# Tuning a nanobody against a heptose phosphatase

The target is D,D-heptose 1,7-bisphosphate phosphatase from Candidatus Schekmanbacteria: MEAVFIDRDGVINENLNGDYVKEWKEFKFLPGVLHSLKLLKTNKVKVVVVSNQSGVAKGLMTEKQLSNVSRYFVKKVKDCGGNIEAIYYCVHNVGENCDCRKPKPGLLLKASKELGIDLNKTYIVGDYISDIEAGVTAGSKTILVRTGRGKETISKRDEWTVEPDYIVSDLSEAVEIIIKSKLKS

The starting binder is a nanobody: QVQLQESGGGLVQAGGSLRLSCAASGGDLDTFNMGWFRQAPGKEREFVAASNWVLDRTYYADSVRGRFTISRDNAKNTVYLEMNSLKPEDTAVYYCAAARGLTSRSTTAKAYGFWGQGTQVTVSS

Numbering is sequential along each chain, without an antibody scheme. All structures and binding effects here are computed, and none is measured.

The site spans a target helix, including Glu63, Lys64, Ser67, Arg71 and Val74, and a neighboring loop and strand, including Ile84 to Ile87. The binder's CDR1 meets the helix, while CDR2 and CDR3 also reach the strand. Each step makes two binder mutations in the best design so far.

## Step 1: p.Leu29Ile and p.Arg57Thr

Leu29 in CDR1 has no steady target contact. Arg57 in CDR2 hydrogen-bonds to target Asn83 and the backbone of Ile84 and Glu85. Predicted binding versus the starting design: stronger, so both mutations stay.

Ile29 makes no steady contact, and Thr57 only grazes target Lys78. However, binder Trp53 gains packing on target Ser67, and binder Leu55 a backbone hydrogen bond to Lys78. Removing the long arginine may let CDR2 settle closer.

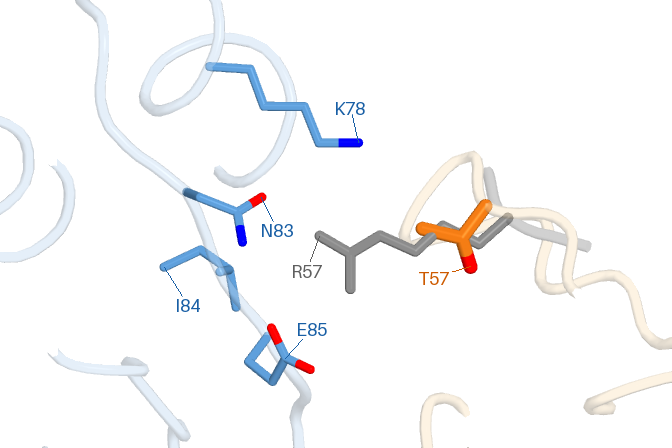
p.Arg57Thr near target Lys78, Asn83, Ile84 and Glu85, with the old side chain gray, the new one orange and target residues blue. Dashes in these pictures mark polar contacts in a single prediction; the discussion ignores those that don't recur across predictions.

## Step 2: p.Leu55Gly and p.Leu102Ile

Leu55 in CDR2 packs on target Val74, Ala86 and Ile87, and Leu102 in CDR3 on target Leu66 and Tyr89. The pair leaves the nanobody a much weaker predicted binder and is dropped.

No reliable pose emerges. Glycine removes a hydrophobic side chain and isoleucine reshapes another, so either could undermine the fit.

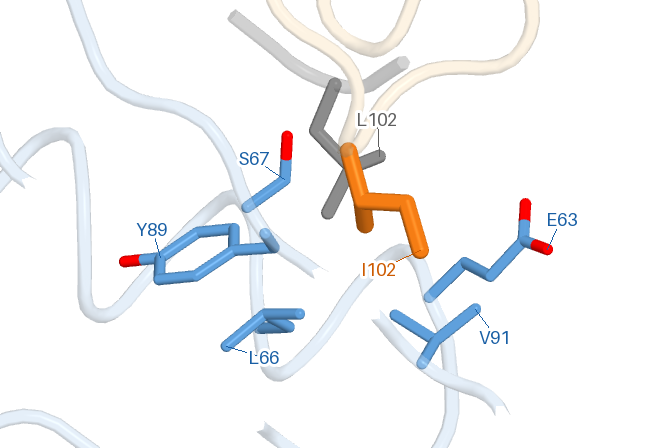
p.Leu102Ile near target Leu66 and Tyr89.

## Step 3: p.Leu55Ile and p.Ser104Arg

Leu55 sits in its hydrophobic patch, while Ser104 in CDR3 brushes target Glu114. The computed effect on binding is strongly unfavorable, and neither mutation stays.

The binder's placement is again uncertain. Isoleucine's branching near the backbone or arginine's bulk could be responsible.

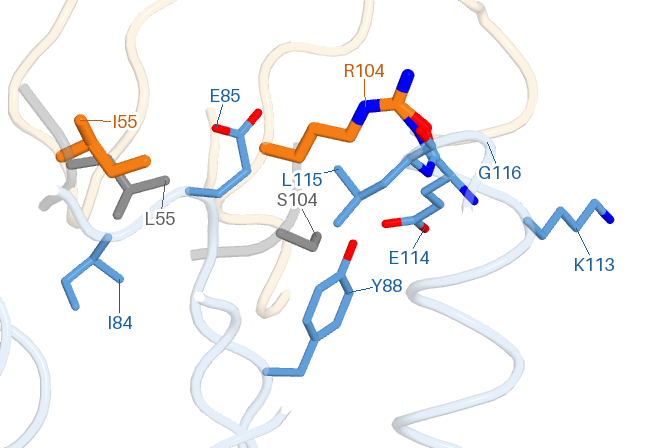
p.Leu55Ile and p.Ser104Arg, with target Ile84, Tyr88 and Glu114.

## Step 4: p.Asn33Thr and p.Gly101Ser

Neither Asn33 in CDR1 nor Gly101 in CDR3 steadily touches the target. Once both are mutated, the binder is expected to grip more tightly than the best design so far, which it replaces.

Ser101 packs on target Tyr88 and hydrogen-bonds to Lys110 and Glu114. A small hydroxyl plausibly suits these charged neighbors, although Thr33 may help indirectly. Binder Leu55 also trades target Ala86 for Ile84.

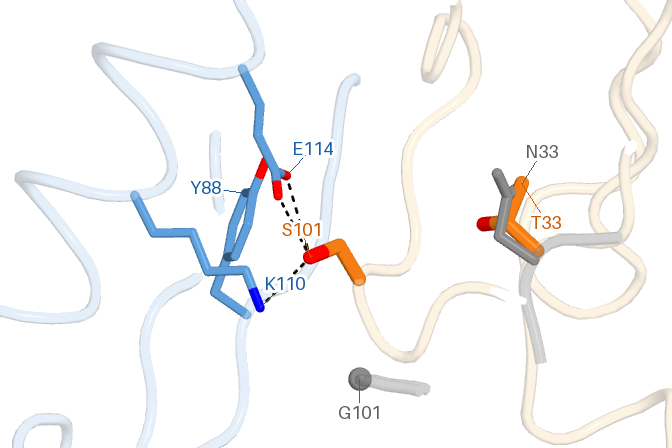
p.Gly101Ser and p.Asn33Thr, with target Tyr88, Lys110 and Glu114.

## Step 5: p.Ser106Asn and p.Gly113Asp

Ser106 and Gly113, both in CDR3, lack steady target contacts. Modelled binding versus the best design so far: stronger, and both mutations carry forward.

Asn106 packs against and hydrogen-bonds to target Glu114, while Asp113 forms no lasting contact. The longer amide may reach the carboxylate more easily than serine does, though that hydrogen bond does not persist in later models.

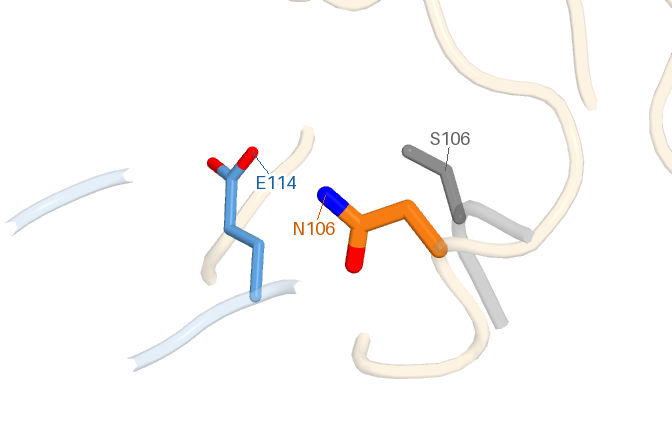
p.Ser106Asn beside target Glu114.

## Step 6: p.Thr31Ser and p.Leu55Ile

Thr31 in CDR1 rests on target Glu63, and Leu55 on target Val74, Ile84 and Ile87. These mutations leave a weaker predicted binder and are discarded.

Ser31 hydrogen-bonds to Glu63's backbone, while Ile55 loses Ile84, suggesting that leucine fills the patch better. Isoleucine permits a pose here, which casts some suspicion on Arg104 in step 3, though the backgrounds differ.

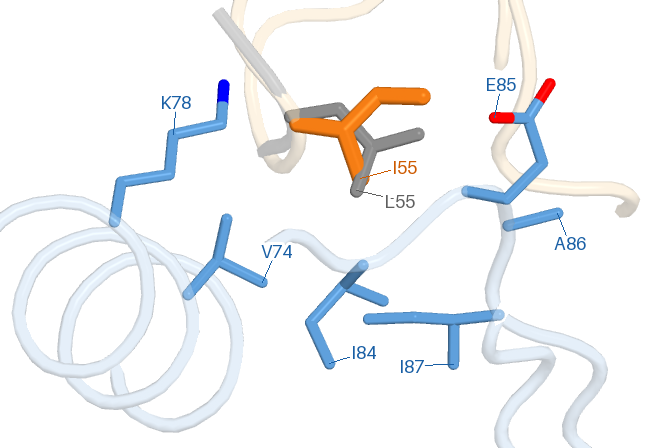
p.Leu55Ile among target Val74, Lys78, Ile84 and Ile87.

## Step 7: p.Thr31Arg and p.Leu102Phe

Thr31 touches target Glu63. Leu102 now packs on target Ile87 and Tyr89 and shares a backbone-to-backbone hydrogen bond with Ile87. The predicted effect on binding is strongly unfavorable, so the pair is set aside.

Arg31 gains a salt bridge to Glu63. Phe102 keeps the packing but loses the hydrogen bond, perhaps because its ring pushes the loop off the strand. The new charge pair is apparently no guarantee of improvement.

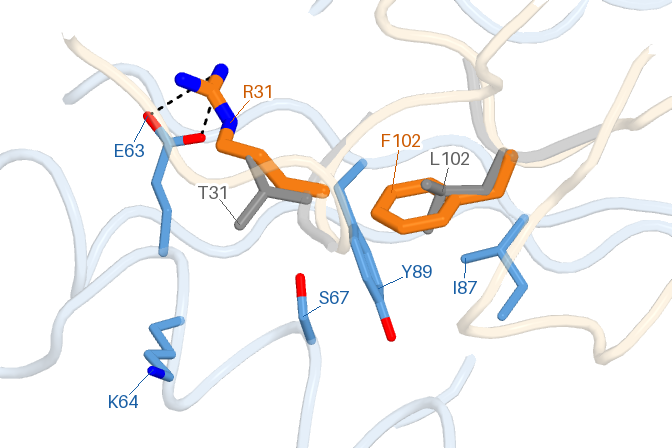
p.Leu102Phe and p.Thr31Arg, with target Glu63, Ile87 and Tyr89.

## Step 8: p.Ser101Leu and p.Arg105Phe

Ser101 contacts target Tyr88 and Glu114, while Arg105 in CDR3 forms a salt bridge with target Glu85. With both mutations, the binder is expected to hold on far more loosely, and neither is kept.

Leu101 merely skims target Tyr89, Phe105 finds no steady partner, and binder Leu102 loses its backbone bond. Hydrophobic replacements probably suit these polar surroundings poorly.

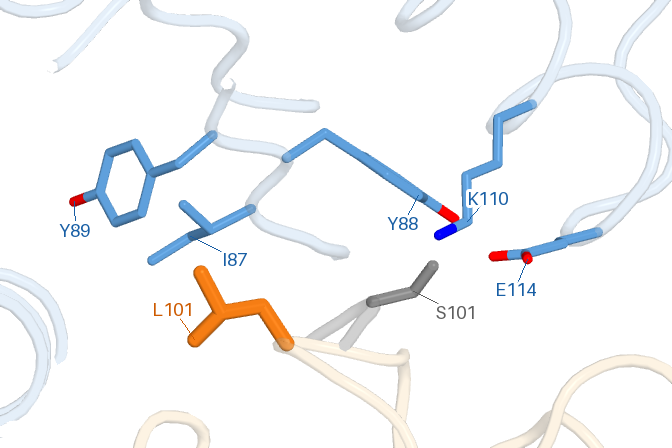
p.Ser101Leu near target Tyr88, Tyr89 and Glu114.

## Step 9: p.Ser104Thr and p.Ala109Pro

Ser104 and Ala109 in CDR3 have no steady target contacts in the current model. Predicted binding versus the best design so far: stronger, so both mutations are adopted.

Neither new residue engages the target, and contacts do not explain the gain. Threonine and proline restrict backbone motion and might steady the loop.

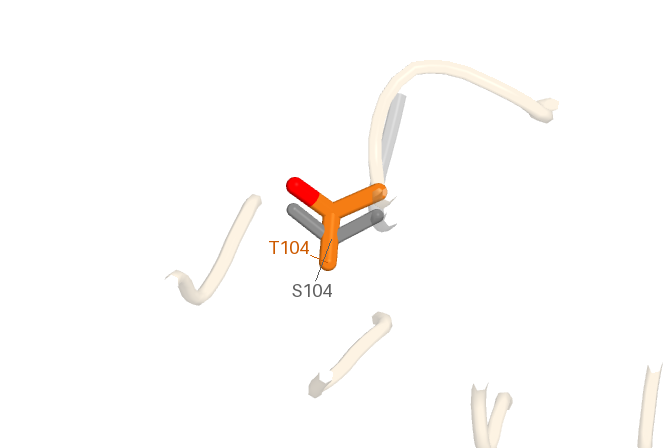
p.Ser104Thr, with no target residue close enough to draw.

## Step 10: p.Thr57Leu and p.Ser101Arg

Thr57 lightly touches target Lys78, and Ser101 hydrogen-bonds to target Glu114. The mutations leave a much weaker binder in the model and are dropped.

Leu57 has no steady contact, and Arg101 places positive charge near target Lys110. Repulsion may displace CDR3, where binder Thr103 loses target Ala86 and Leu115.

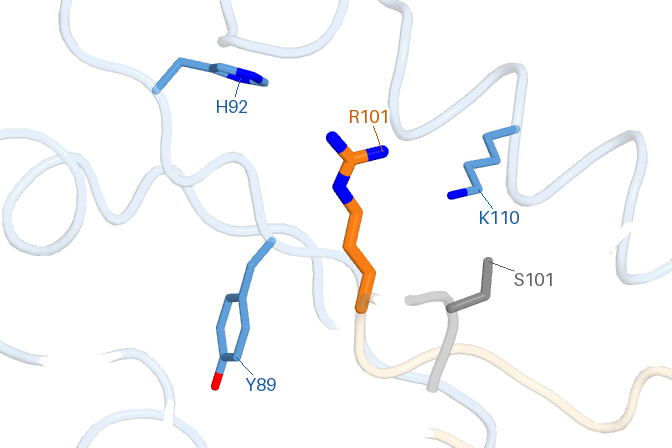
p.Ser101Arg near target Tyr89, His92 and Lys110, with the old binder laid onto the new pose.

## Step 11: p.Asp28Glu and p.Asn106Tyr

Asp28 in CDR1 forms a salt bridge with target Lys64, and Asn106 packs on target Glu114. The computed effect on binding is strongly unfavorable, and the pair is rejected.

Glu28 touches Lys64 without the salt bridge, Tyr106 loses contact, and binder Trp53, Leu55 and Leu102 each shed some packing. Both replacements may be too long for their positions.

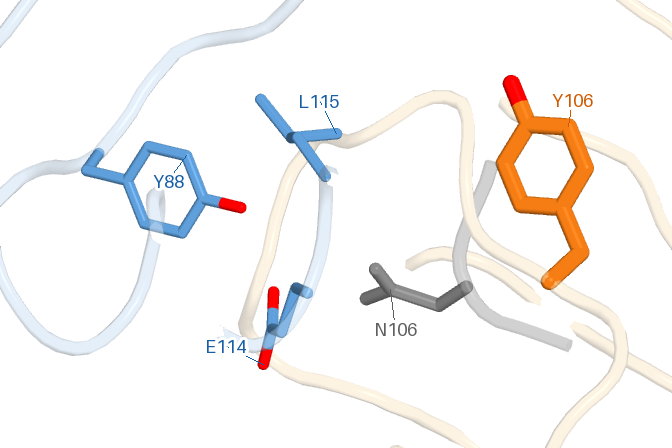
p.Asn106Tyr near target Tyr88, Glu114 and Leu115.

## Step 12: p.Trp53Glu and p.Ser101Tyr

Trp53 in CDR2 lies across target Ser67, Asn68 and Arg71, with a backbone hydrogen bond to Arg71. Ser101 meets target Tyr88 and Glu114. Once these are mutated, the predicted grip is far looser, so neither mutation stays.

Glu53 forms a salt bridge with Arg71 but gives up the broad packing. Tyr101 packs on Tyr88 and Lys110 but loses the Glu114 hydrogen bond. The new contacts probably cannot repay these losses.

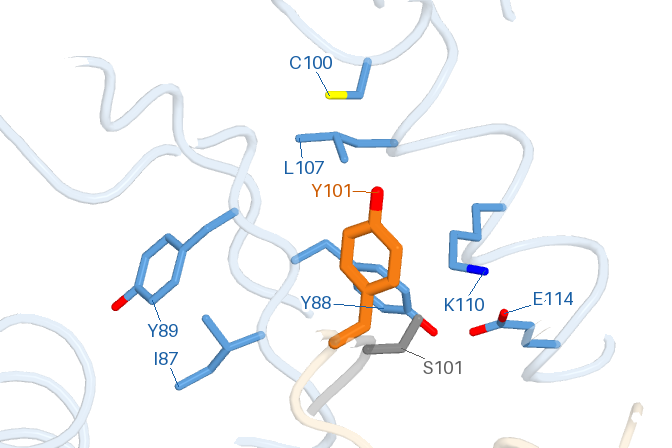
p.Ser101Tyr near target Tyr88, Lys110 and Glu114.

## Step 13: p.Asp28Thr and p.Asp56Ala

Asp28 pairs with target Lys64, while Asp56 in CDR2 grazes target Arg71 and Lys78. Modelled binding versus the best design so far: weaker, and both mutations are discarded.

Thr28 scarcely reaches Lys64, and Ala56 remains peripheral. Removing two negative charges beside basic target residues likely costs attraction.

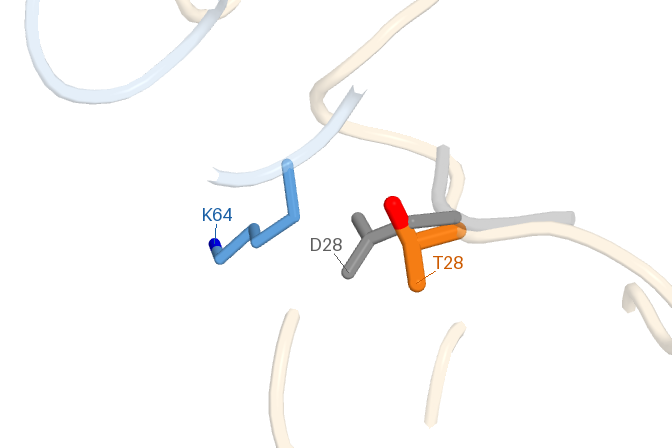
p.Asp28Thr beside target Lys64.

## Step 14: p.Ser101Gly and p.Asn106Ser

Both Ser101 and Asn106 touch target Glu114, and Ser101 also packs on Tyr88. Restoring the starting residues leaves a much weaker predicted binder, so the reversions are dropped.

Ser106 still packs on Glu114, but Gly101 loses its contacts and binder Leu102 its backbone bond. This fits a role for Ser101 in positioning CDR3, without isolating it.

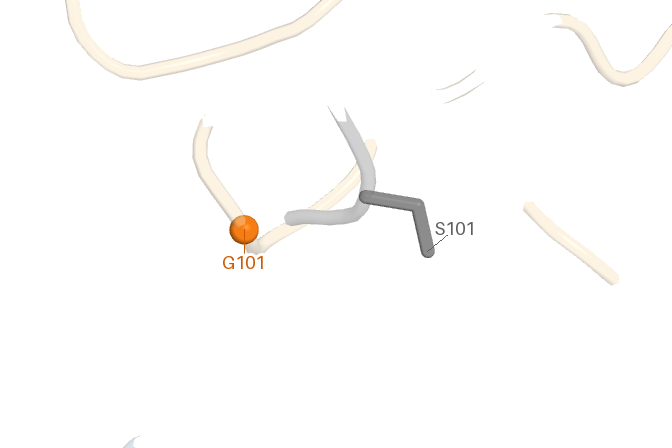
p.Ser101Gly, with the old binder laid onto the new pose and no target residue close enough to draw.

## Step 15: p.Leu55Pro and p.Ala111Gly

Leu55 fills the hydrophobic patch and hydrogen-bonds through its backbone to target Lys78. Ala111 in CDR3 packs on target Glu114. The predicted effect on binding is strongly unfavorable, and neither mutation is kept.

No dependable pose is found. Proline may distort CDR2 and cover less of the patch, while glycine may loosen CDR3.

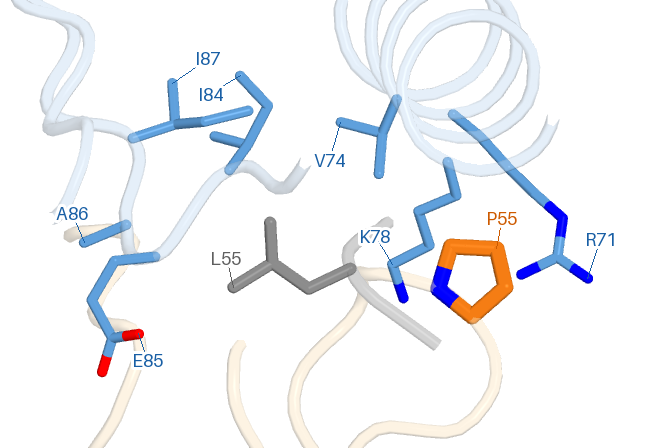
p.Leu55Pro near target Val74, Lys78, Ile84 and Ile87, with the variant laid onto the earlier design's pose.

## What this target wants

The best design overall comes from step 9: QVQLQESGGGLVQAGGSLRLSCAASGGDIDTFTMGWFRQAPGKEREFVAASNWVLDTTYYADSVRGRFTISRDNAKNTVYLEMNSLKPEDTAVYYCAAARSLTTRNTTPKAYDFWGQGTQVTVSS

It carries the mutations from steps 1, 4, 5 and 9. Its interface is confidently modelled, and its predicted binding is far stronger than the starting design's.

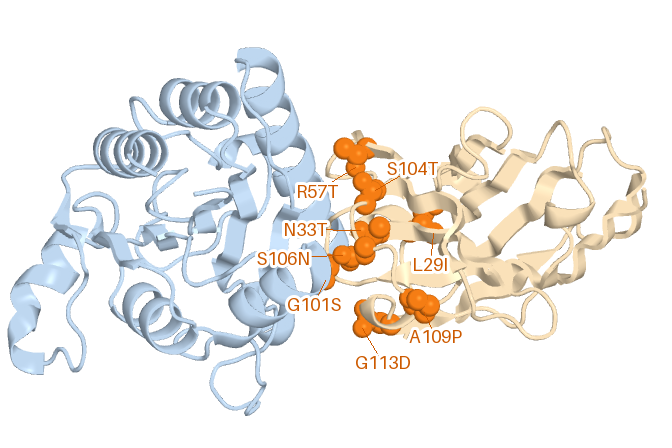
The final complex, with the target pale blue, the binder pale orange and side chains that differ from the start as orange spheres.

Because mutations come in pairs, preferences at single positions remain inferences. Along the target helix, the predictions favor binder aspartates at 28 and 30 for Lys64, Thr31 against Glu63, a broad aromatic at 53 over Ser67 to Arg71, and Val54 beside it.

They favor leucine at binder positions 55 and 102, flanking target Ile87, with Thr103 against target Ala86 and Leu115. Near target Glu114, they favor compact polar residues, namely binder Ser101 and Asn106.

They disfavor reshaping either leucine, placing glycine or a bulky residue at 101, stripping acidic groups near the target's lysines, and gaining a salt bridge while giving up packing or backbone hydrogen bonds.